# A minibinder on the helical face of a homeodomain-like protein

The surface this binder covers is mostly helical, with arginines and aromatic rings set among polar side chains and short loops. It belongs to a homeodomain-like domain-containing protein from Geodermatophilaceae. All structures and changes in binding described here come from computation rather than measurement.

Target sequence: MPDARPISEGDADRVRSAVAGVRAAQEELERSVAQALLNGSSVRAVAELGLSPNTVQKYGRAHGWPTEENRSRFNESRWDRFGREEYEQRA

Starting binder, 89 residues: GLGVSDEELEEIMSLSREEMLDLYKVVERHREELRNSPEVLERMMRFVKHELREVFRMYDPEIGEIVGRHMSAEEAFRLFMRYMRRLLQ

Co-folded model of the target and the binder:
């Protein structure tokens, strides 16, 4: 095979522009998916628009959906709260 | 039956693996009490069902509703523990 030609400046500019466009569109997709989840849409409803559920959750988690700091301490607190709420409903 | 399979429920749990691990830590922290007190065990089963239902609702509200109406706390706990045994092996 002959040696490849160096890329022309025009071709390089078009490729760089297309790369930037794809990156911008990807960022907007991620933000729009995450916003829909934060606004209360289900994962399945968003995924039906053309994404896998795994991708939808990945995008949501990258943008603060759902927020779960200190998960172990958080789940223990919910266990305590659950017990209180059941007692109050029964008493 | 339920209109949703155990396999589909386990897939949803896999999408929420970190939440499942956190829930499992609560179950394990109380392991001695669960063995020694039927009351605590029954409460833990209801708690696990509650937490699973919330995870399923985030994925699909219809699945959350089905689980809430048609799956007992014991069934939900068994499904969860089966999933966690597989995950941790």
């Amino acid at each position: 095979m002959p040696d490849a030609r160096p890329i022309s400046e025009g071709d390089a500019d078009r490729v760089r522009s297309a790369v930037a466009g794809v990156r911008a569109a990807q960022e907007e997709l991620e933000r729009s998916v995450a916003q829909a989840l934060l606004n209360g849409s289900s994962v399945r409803a968003v995924a039906e628009l053309g994404l896998s559920p795994n991708t939808v959750q990945k995008y949501g988690r990258a943008h603060g959906w759902p927020t779960e700091e200190n998960r172990s301490r958080f789940n223990e607190s919910r266990w305590d709260r659950f017990g209180r709420e059941e007692y109050e409903q029964r008493a | 039956g339920l209109g949703v399979s155990d396999e589909e429920l386990e897939e949803i749990m896999s999408l929420s693996r970190e939440e499942m691990l956190d829930l499992y830590k609560v179950v394990e922290r109380h392991r001695e009490e669960l063995r020694n007190s039927p009351e605590v065990l029954e409460r833990m089963m209801r708690f696990v069902k509650h937490e699973l239902r919330e995870v399923f609702r985030m994925y699909d509200p219809e699945i959350g509703e089905i689980v809430g109406r048609h799956m007992s706390a014991e069934e939900a706990f068994r499904l969860f523990m089966r999933y966690m045994r597989r995950l941790l092996q």

Each design mutates the running best, which is initially the starting binder. Residues belong to the binder unless identified as the target's.

## The second helix and beyond

The first design combines R57G in the second helix with H70G in the third. Neither original residue holds a lasting contact with the target. The pair, when placed in the running best, unfavorably shifts predicted binding. No reliable bound arrangement emerges. Glycine may weaken the helices, though neither mutation can be singled out.

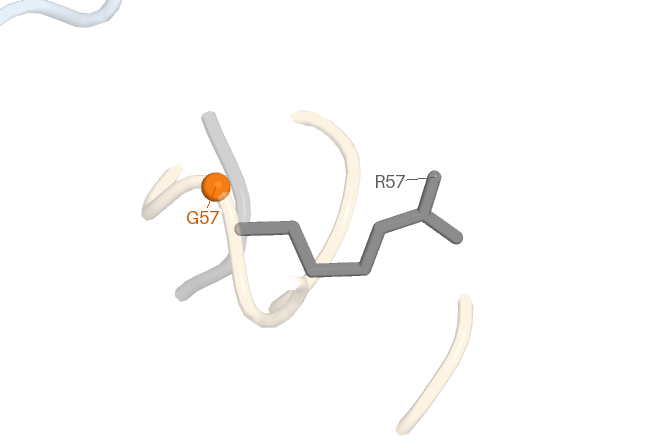
R57G laid onto the earlier pose, with the old side chain gray and the new one orange; target residues, blue in these close-ups, are too distant to appear. Dashes in these pictures mark polar contacts in a single prediction; the description keeps to bonds found in a majority of the models.

F47I alters a second-helix ring that lies against the target's R78, W79 and F82. Scoring it suggests poorer binding. The complex cannot be modelled with confidence, but a smaller, branched side chain probably cannot replace a broad ring among these neighbours.

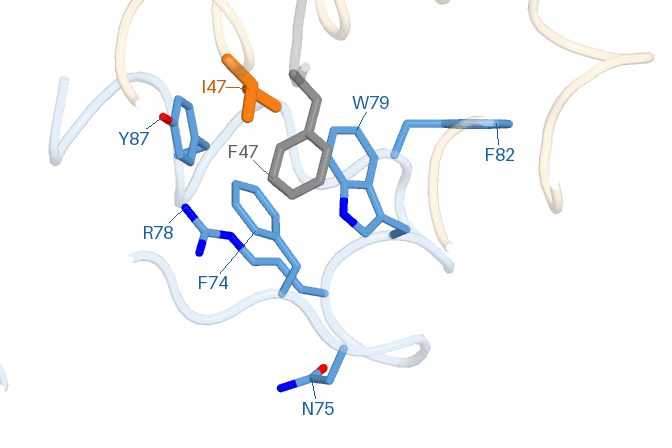
F47I with the target's R78, W79 and F82.

R46K changes the adjacent residue, which rests on the target's F82. With it in place, the binder appears to match the running best in predicted binding. Lysine keeps that contact, although its charge lies near the target's R90, and E8 gains a salt bridge to the target's R44. Either long basic side chain seems adequate, and R46 stays.

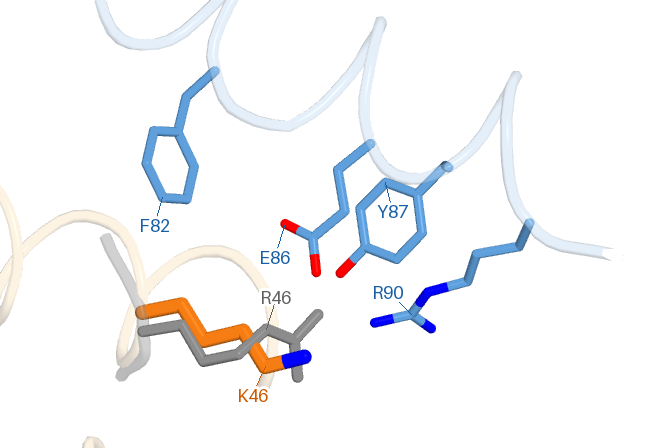
R46K near the target's F82, E86 and R90.

Consider E51R, which reverses a second-helix charge paired with the target's R78. Relative to the running best, predicted affinity is raised. The arginine hydrogen-bonds to the target's N75 and lies along its R78 despite their like charges, while E54 takes over the salt bridge. The binder thus seems to add contacts without giving up an ion pair. E51R is carried forward.

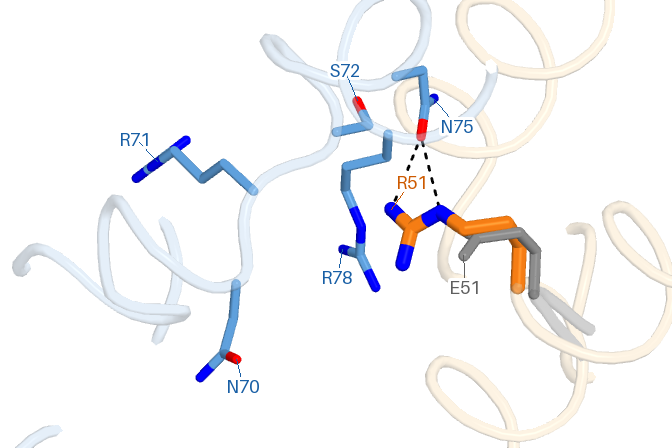
E51R beside the target's N75 and R78.

## The flanks of the interface

S16F changes a first-helix serine that only grazes the target's Q57 and R61. It comes with D60N, at a loop aspartate that touches and forms a salt bridge with the target's R44. Under this variant, interaction with the target is predicted to be favoured. F16 reaches the target's W65, and H30 settles against its E76. N60 loses the salt bridge, and R51 and P61 also shed contacts. The new aromatic pairing plausibly outweighs these losses, but the mutations' shares cannot be separated. Both are retained.

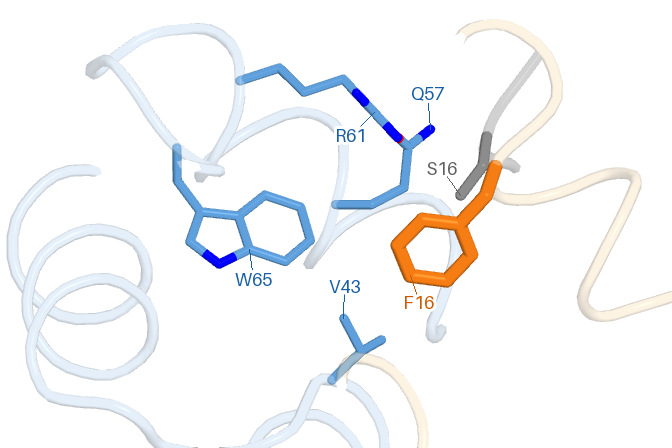
S16F among the target's Q57, R61 and W65.

Next come E19R, at a first-helix glutamate paired with the target's R61, and M44K, at a second-helix methionine against its W79. Relative to the running best, predicted binding deteriorates sharply, and the binder's placement becomes uncertain. One mutation sets a positive charge against an arginine and the other introduces charge into a nonpolar contact, so either could be responsible.

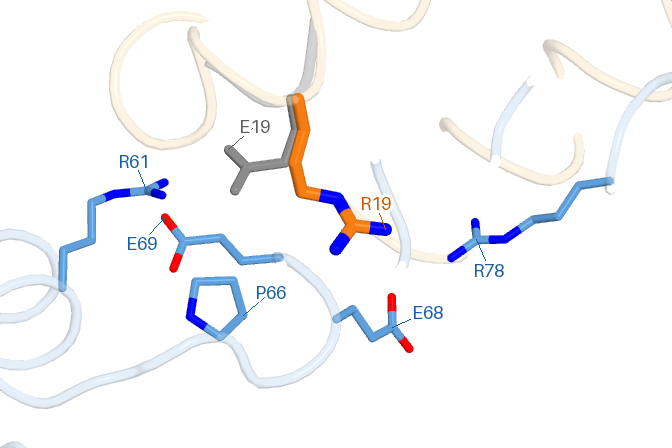
E19R laid onto the earlier pose, near the target's R61, P66 and E68.

L41R affects a second-helix leucine with no persistent target contact. Placed in the running best, it leaves predicted binding about where it was. Arginine finds no partner either, and H30 no longer leans on the target's E76. The position seems to contribute little to recognition, and L41 stays.

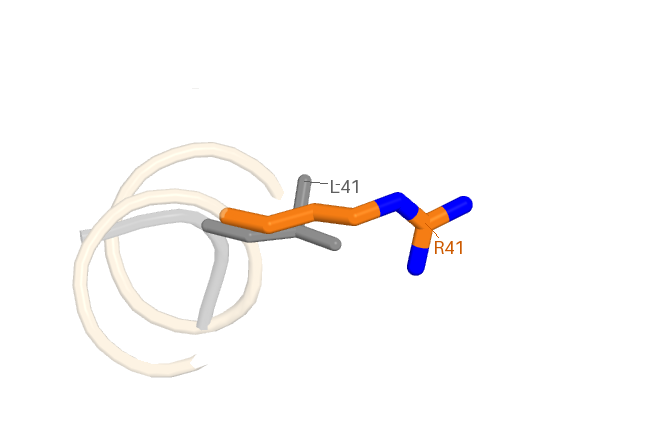
L41R, with no target residue near enough to be drawn.

H50E replaces a second-helix histidine lying against the target's F82. Scoring it suggests better binding. The glutamate only brushes that ring, R43 loses a hydrogen bond to the backbone of the target's W79, and M58 leaves the target's W65 and P66. These contacts do not explain the gain, although added negative charge may suit an arginine-rich surface. H50E joins the running best.

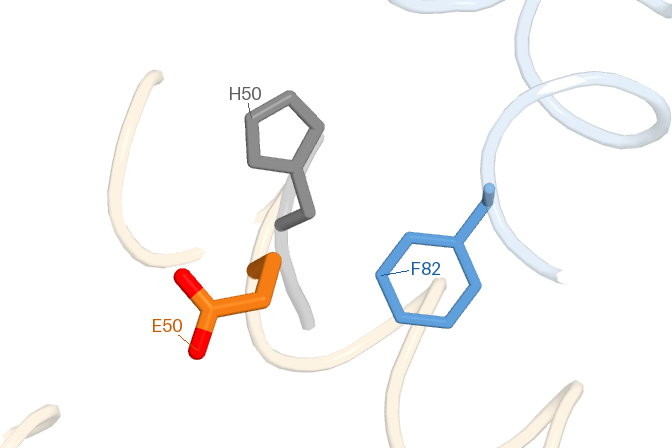
H50E beside the target's F82.

## Around the target's R73 and F74

L23V, in the first helix, is paired with R57E, in the second. The original residues just skim the target's F74 and S42, respectively. With both mutations in place, the binder appears to match the running best in predicted binding. V23 meets the target's F74 through packing and a backbone hydrogen bond, M58 also reaches that ring, and E57 remains marginal. The extra contacts bring no evident net benefit, and neither mutation is kept.

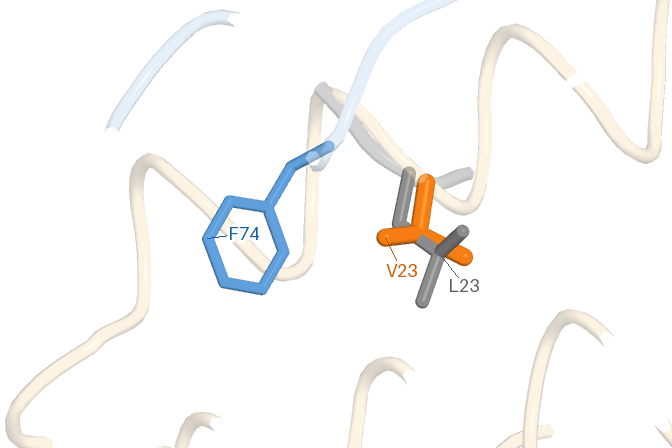
L23V next to the target's F74.

Consider M58E, late in the second helix, where the backbone hydrogen-bonds to that of the target's V43. Predicted affinity is greatly lowered. The backbone bond survives, while E18 loses its packing against the target's R61. These changes hardly account for so large an effect. A carboxylate may be poorly accommodated near the target's W65 and F74.

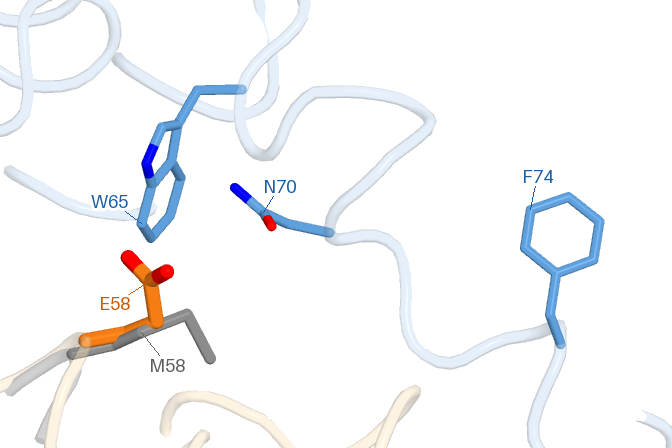
M58E with the target's W65, N70 and F74.

E54Q neutralizes a second-helix glutamate that now forms a salt bridge with the target's R73. Under this variant, interaction is predicted to be disfavoured. Glutamine makes only glancing contact with the target's R73 and F74, and D22 slips off that ring. New contacts from R43, R51 and M58 do not compensate. Since glutamine and glutamate are similar in size, the charge is probably what matters.

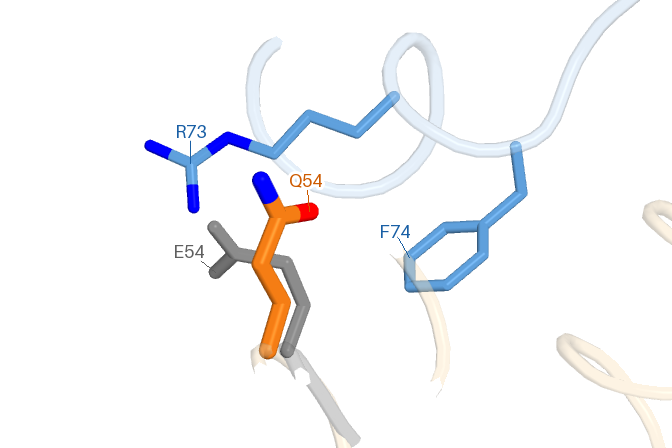
E54Q beside the target's R73 and F74.

E19S shortens a glutamate that by now bridges the target's R61 and R71 and lies against its R71 and F74. Relative to the running best, predicted binding deteriorates greatly. No dependable model of the complex results, but serine presumably lacks both the charge and the reach to serve these arginines.

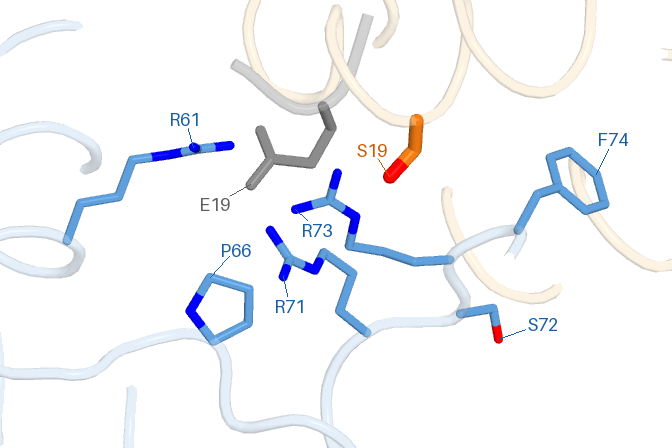
E19S among the target's R61, R71 and F74.

R51E restores the original glutamate where arginine now hydrogen-bonds to the backbone of the target's R73 and touches its F74. Placed in the running best, it unfavorably shifts predicted binding. E51 lies against both residues and forms a salt bridge with the target's R73, but E54 loses its own, and E18 loosens on the target's R61. R43 and E50 gain contacts, to no net advantage. The two acids may compete for a partner, whereas arginine offers a complementary hydrogen-bond donor.

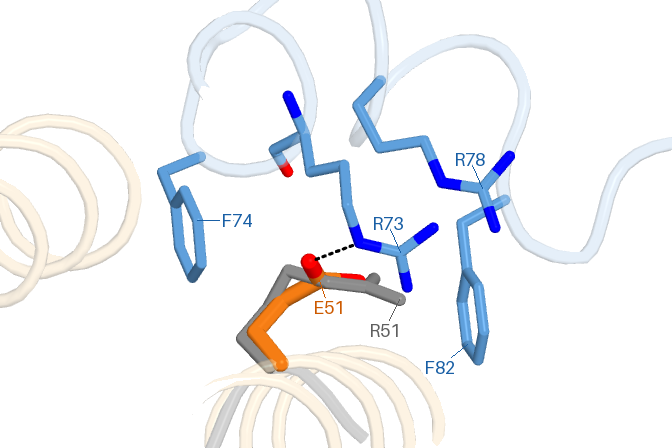
R51E near the target's R73, F74 and R78.

M44L and R51M are tried together, changing the methionine against the target's W79 and the arginine that meets its R73 backbone and F74. Scoring them suggests poorer binding. L44 still touches the target's W79, and M51 lies against its F74 and R78 but cannot donate the hydrogen bond. That loss is a plausible cause, though leucine's different shape may contribute.

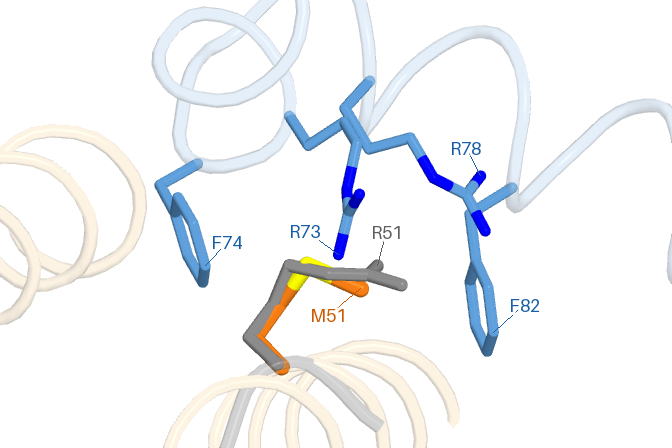
R51M with the target's R73, F74 and R78.

E19Y puts a ring in place of the glutamate that engages the target's R61, R71 and F74. With it in place, the binder appears to underperform the running best by a wide margin in predicted binding. Tyrosine touches the target's P66, R71 and F74, but the salt bridges vanish and E18 loses its packing on the target's R61. Bulk is evidently a poor substitute for charge here.

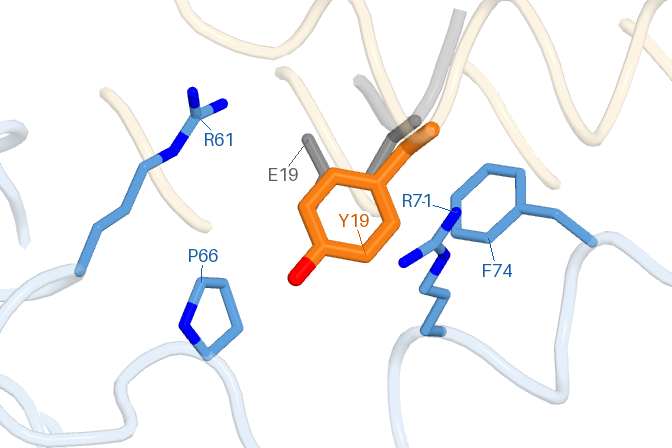
E19Y among the target's R61, P66, R71 and F74.

## The target's tryptophans and the ground between them

Consider R43A with V55G, both in the second helix. R43 lies across the target's W79 and F82, and V55 against its F74. Predicted affinity is greatly lowered. Alanine retains only the tryptophan contact, and glycine has no lasting partner. E18, D22 and H30 also lose interactions, while M58 gains the target's W65. Reduced cover over the rings and a more flexible helix could both contribute, and neither mutation is tested alone.

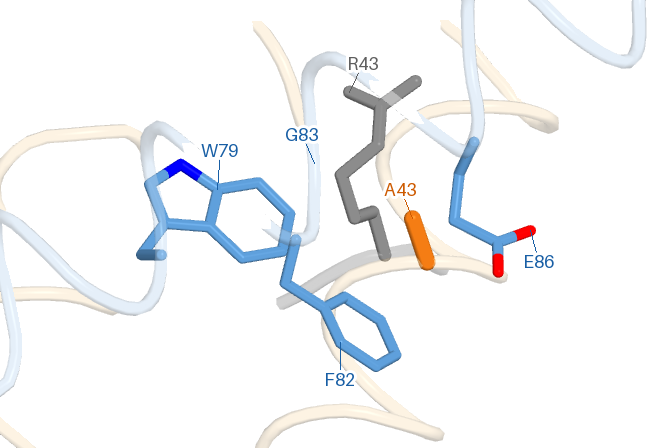
R43A near the target's W79 and F82.

F16D replaces the first-helix ring that rests on the target's W65. Under this variant, interaction is predicted to be strongly disfavoured, and the binder cannot be placed reliably. A small, charged side chain probably makes a poor partner for tryptophan. The result supports a role for F16 in the earlier gain with D60N.

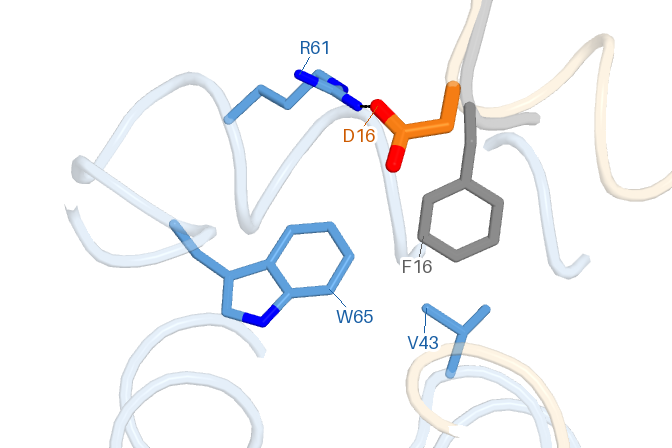
F16D with the target's V43, R61 and W65.

E19D keeps the charge but shortens the side chain that meets the target's R61, R71 and F74. Relative to the running best, predicted binding deteriorates sharply. No trustworthy bound arrangement is obtained. As aspartate is only one methylene shorter, the site seems to require reach as well as charge.

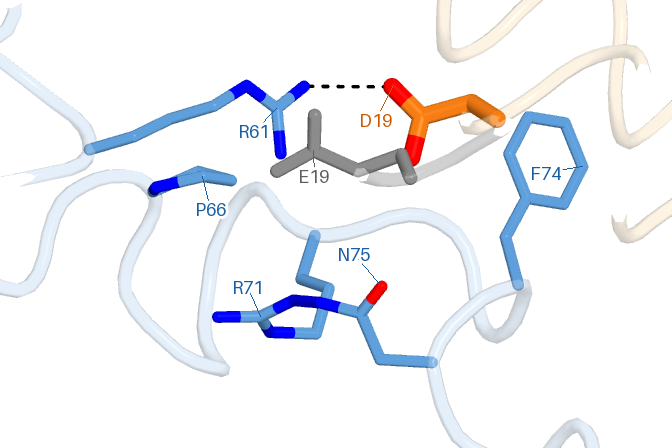
E19D near the target's R61, R71 and F74.

R43H changes the arginine lying across the target's W79 and F82. Placed in the running best, it leaves predicted binding essentially where it was. Histidine keeps both contacts, touches the target's G83 and E86, and hydrogen-bonds to the backbone of that glycine. Covering the rings may matter more than a full positive charge. R43 is retained.

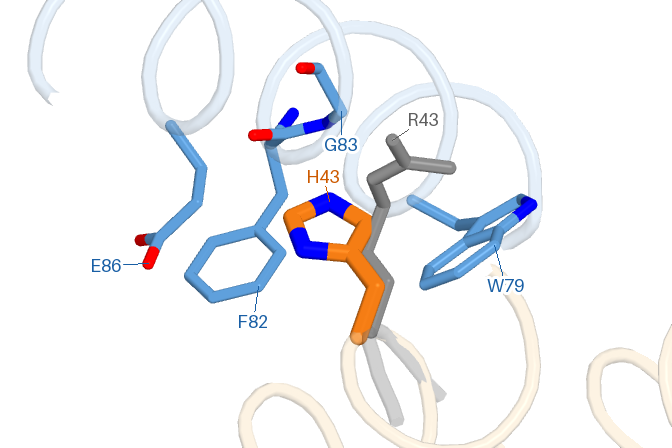
R43H with the target's W79, F82, G83 and E86.

## The interface as a whole

The best design overall carries S16F, H50E, E51R and D60N. It is predicted to bind far better than the starting binder, and its interface is modelled with confidence.

Final binder: GLGVSDEELEEIMSLFREEMLDLYKVVERHREELRNSPEVLERMMRFVKERLREVFRMYNPEIGEIVGRHMSAEEAFRLFMRYMRRLLQ

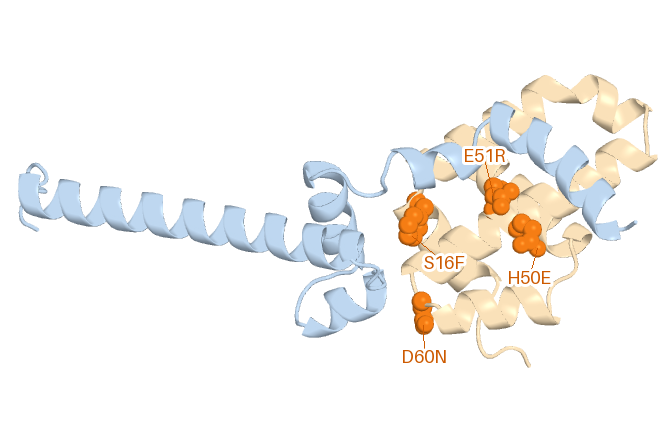
The final complex, with the target pale blue, the binder pale orange and the side chains that differ from the start as orange spheres.

The predictions favor a binder that pairs acids with the target's arginines and covers its aromatic rings. On the first helix, position 19 needs glutamate to reach the target's R61 and R71, supported in the model by E18 and D22. Position 16 is best served by a ring against the target's W65.

On the second helix, the predictions favor phenylalanine at 47 against the target's R78, W79 and F82, with M44 and a substantial side chain at 43, arginine or histidine, alongside. Around the target's R73 and F74, they favor an acid at 54 and arginine at 51, with V55 touching the ring. Glutamate is preferred to histidine at 50, for unclear reasons. Backbone hydrogen bonds from M58 and Y59 to the target's V43 and R44 complete the modelled interface, and positions 41 and 46 tolerate the substitutions tried.

The changes to avoid, by these predictions, are shortening or neutralizing E19, neutralizing E54, trimming the ring at 47, and placing an acid at 16, 51 or 58. Glycine in the helices is also suspect, although it is only tested alongside other mutations.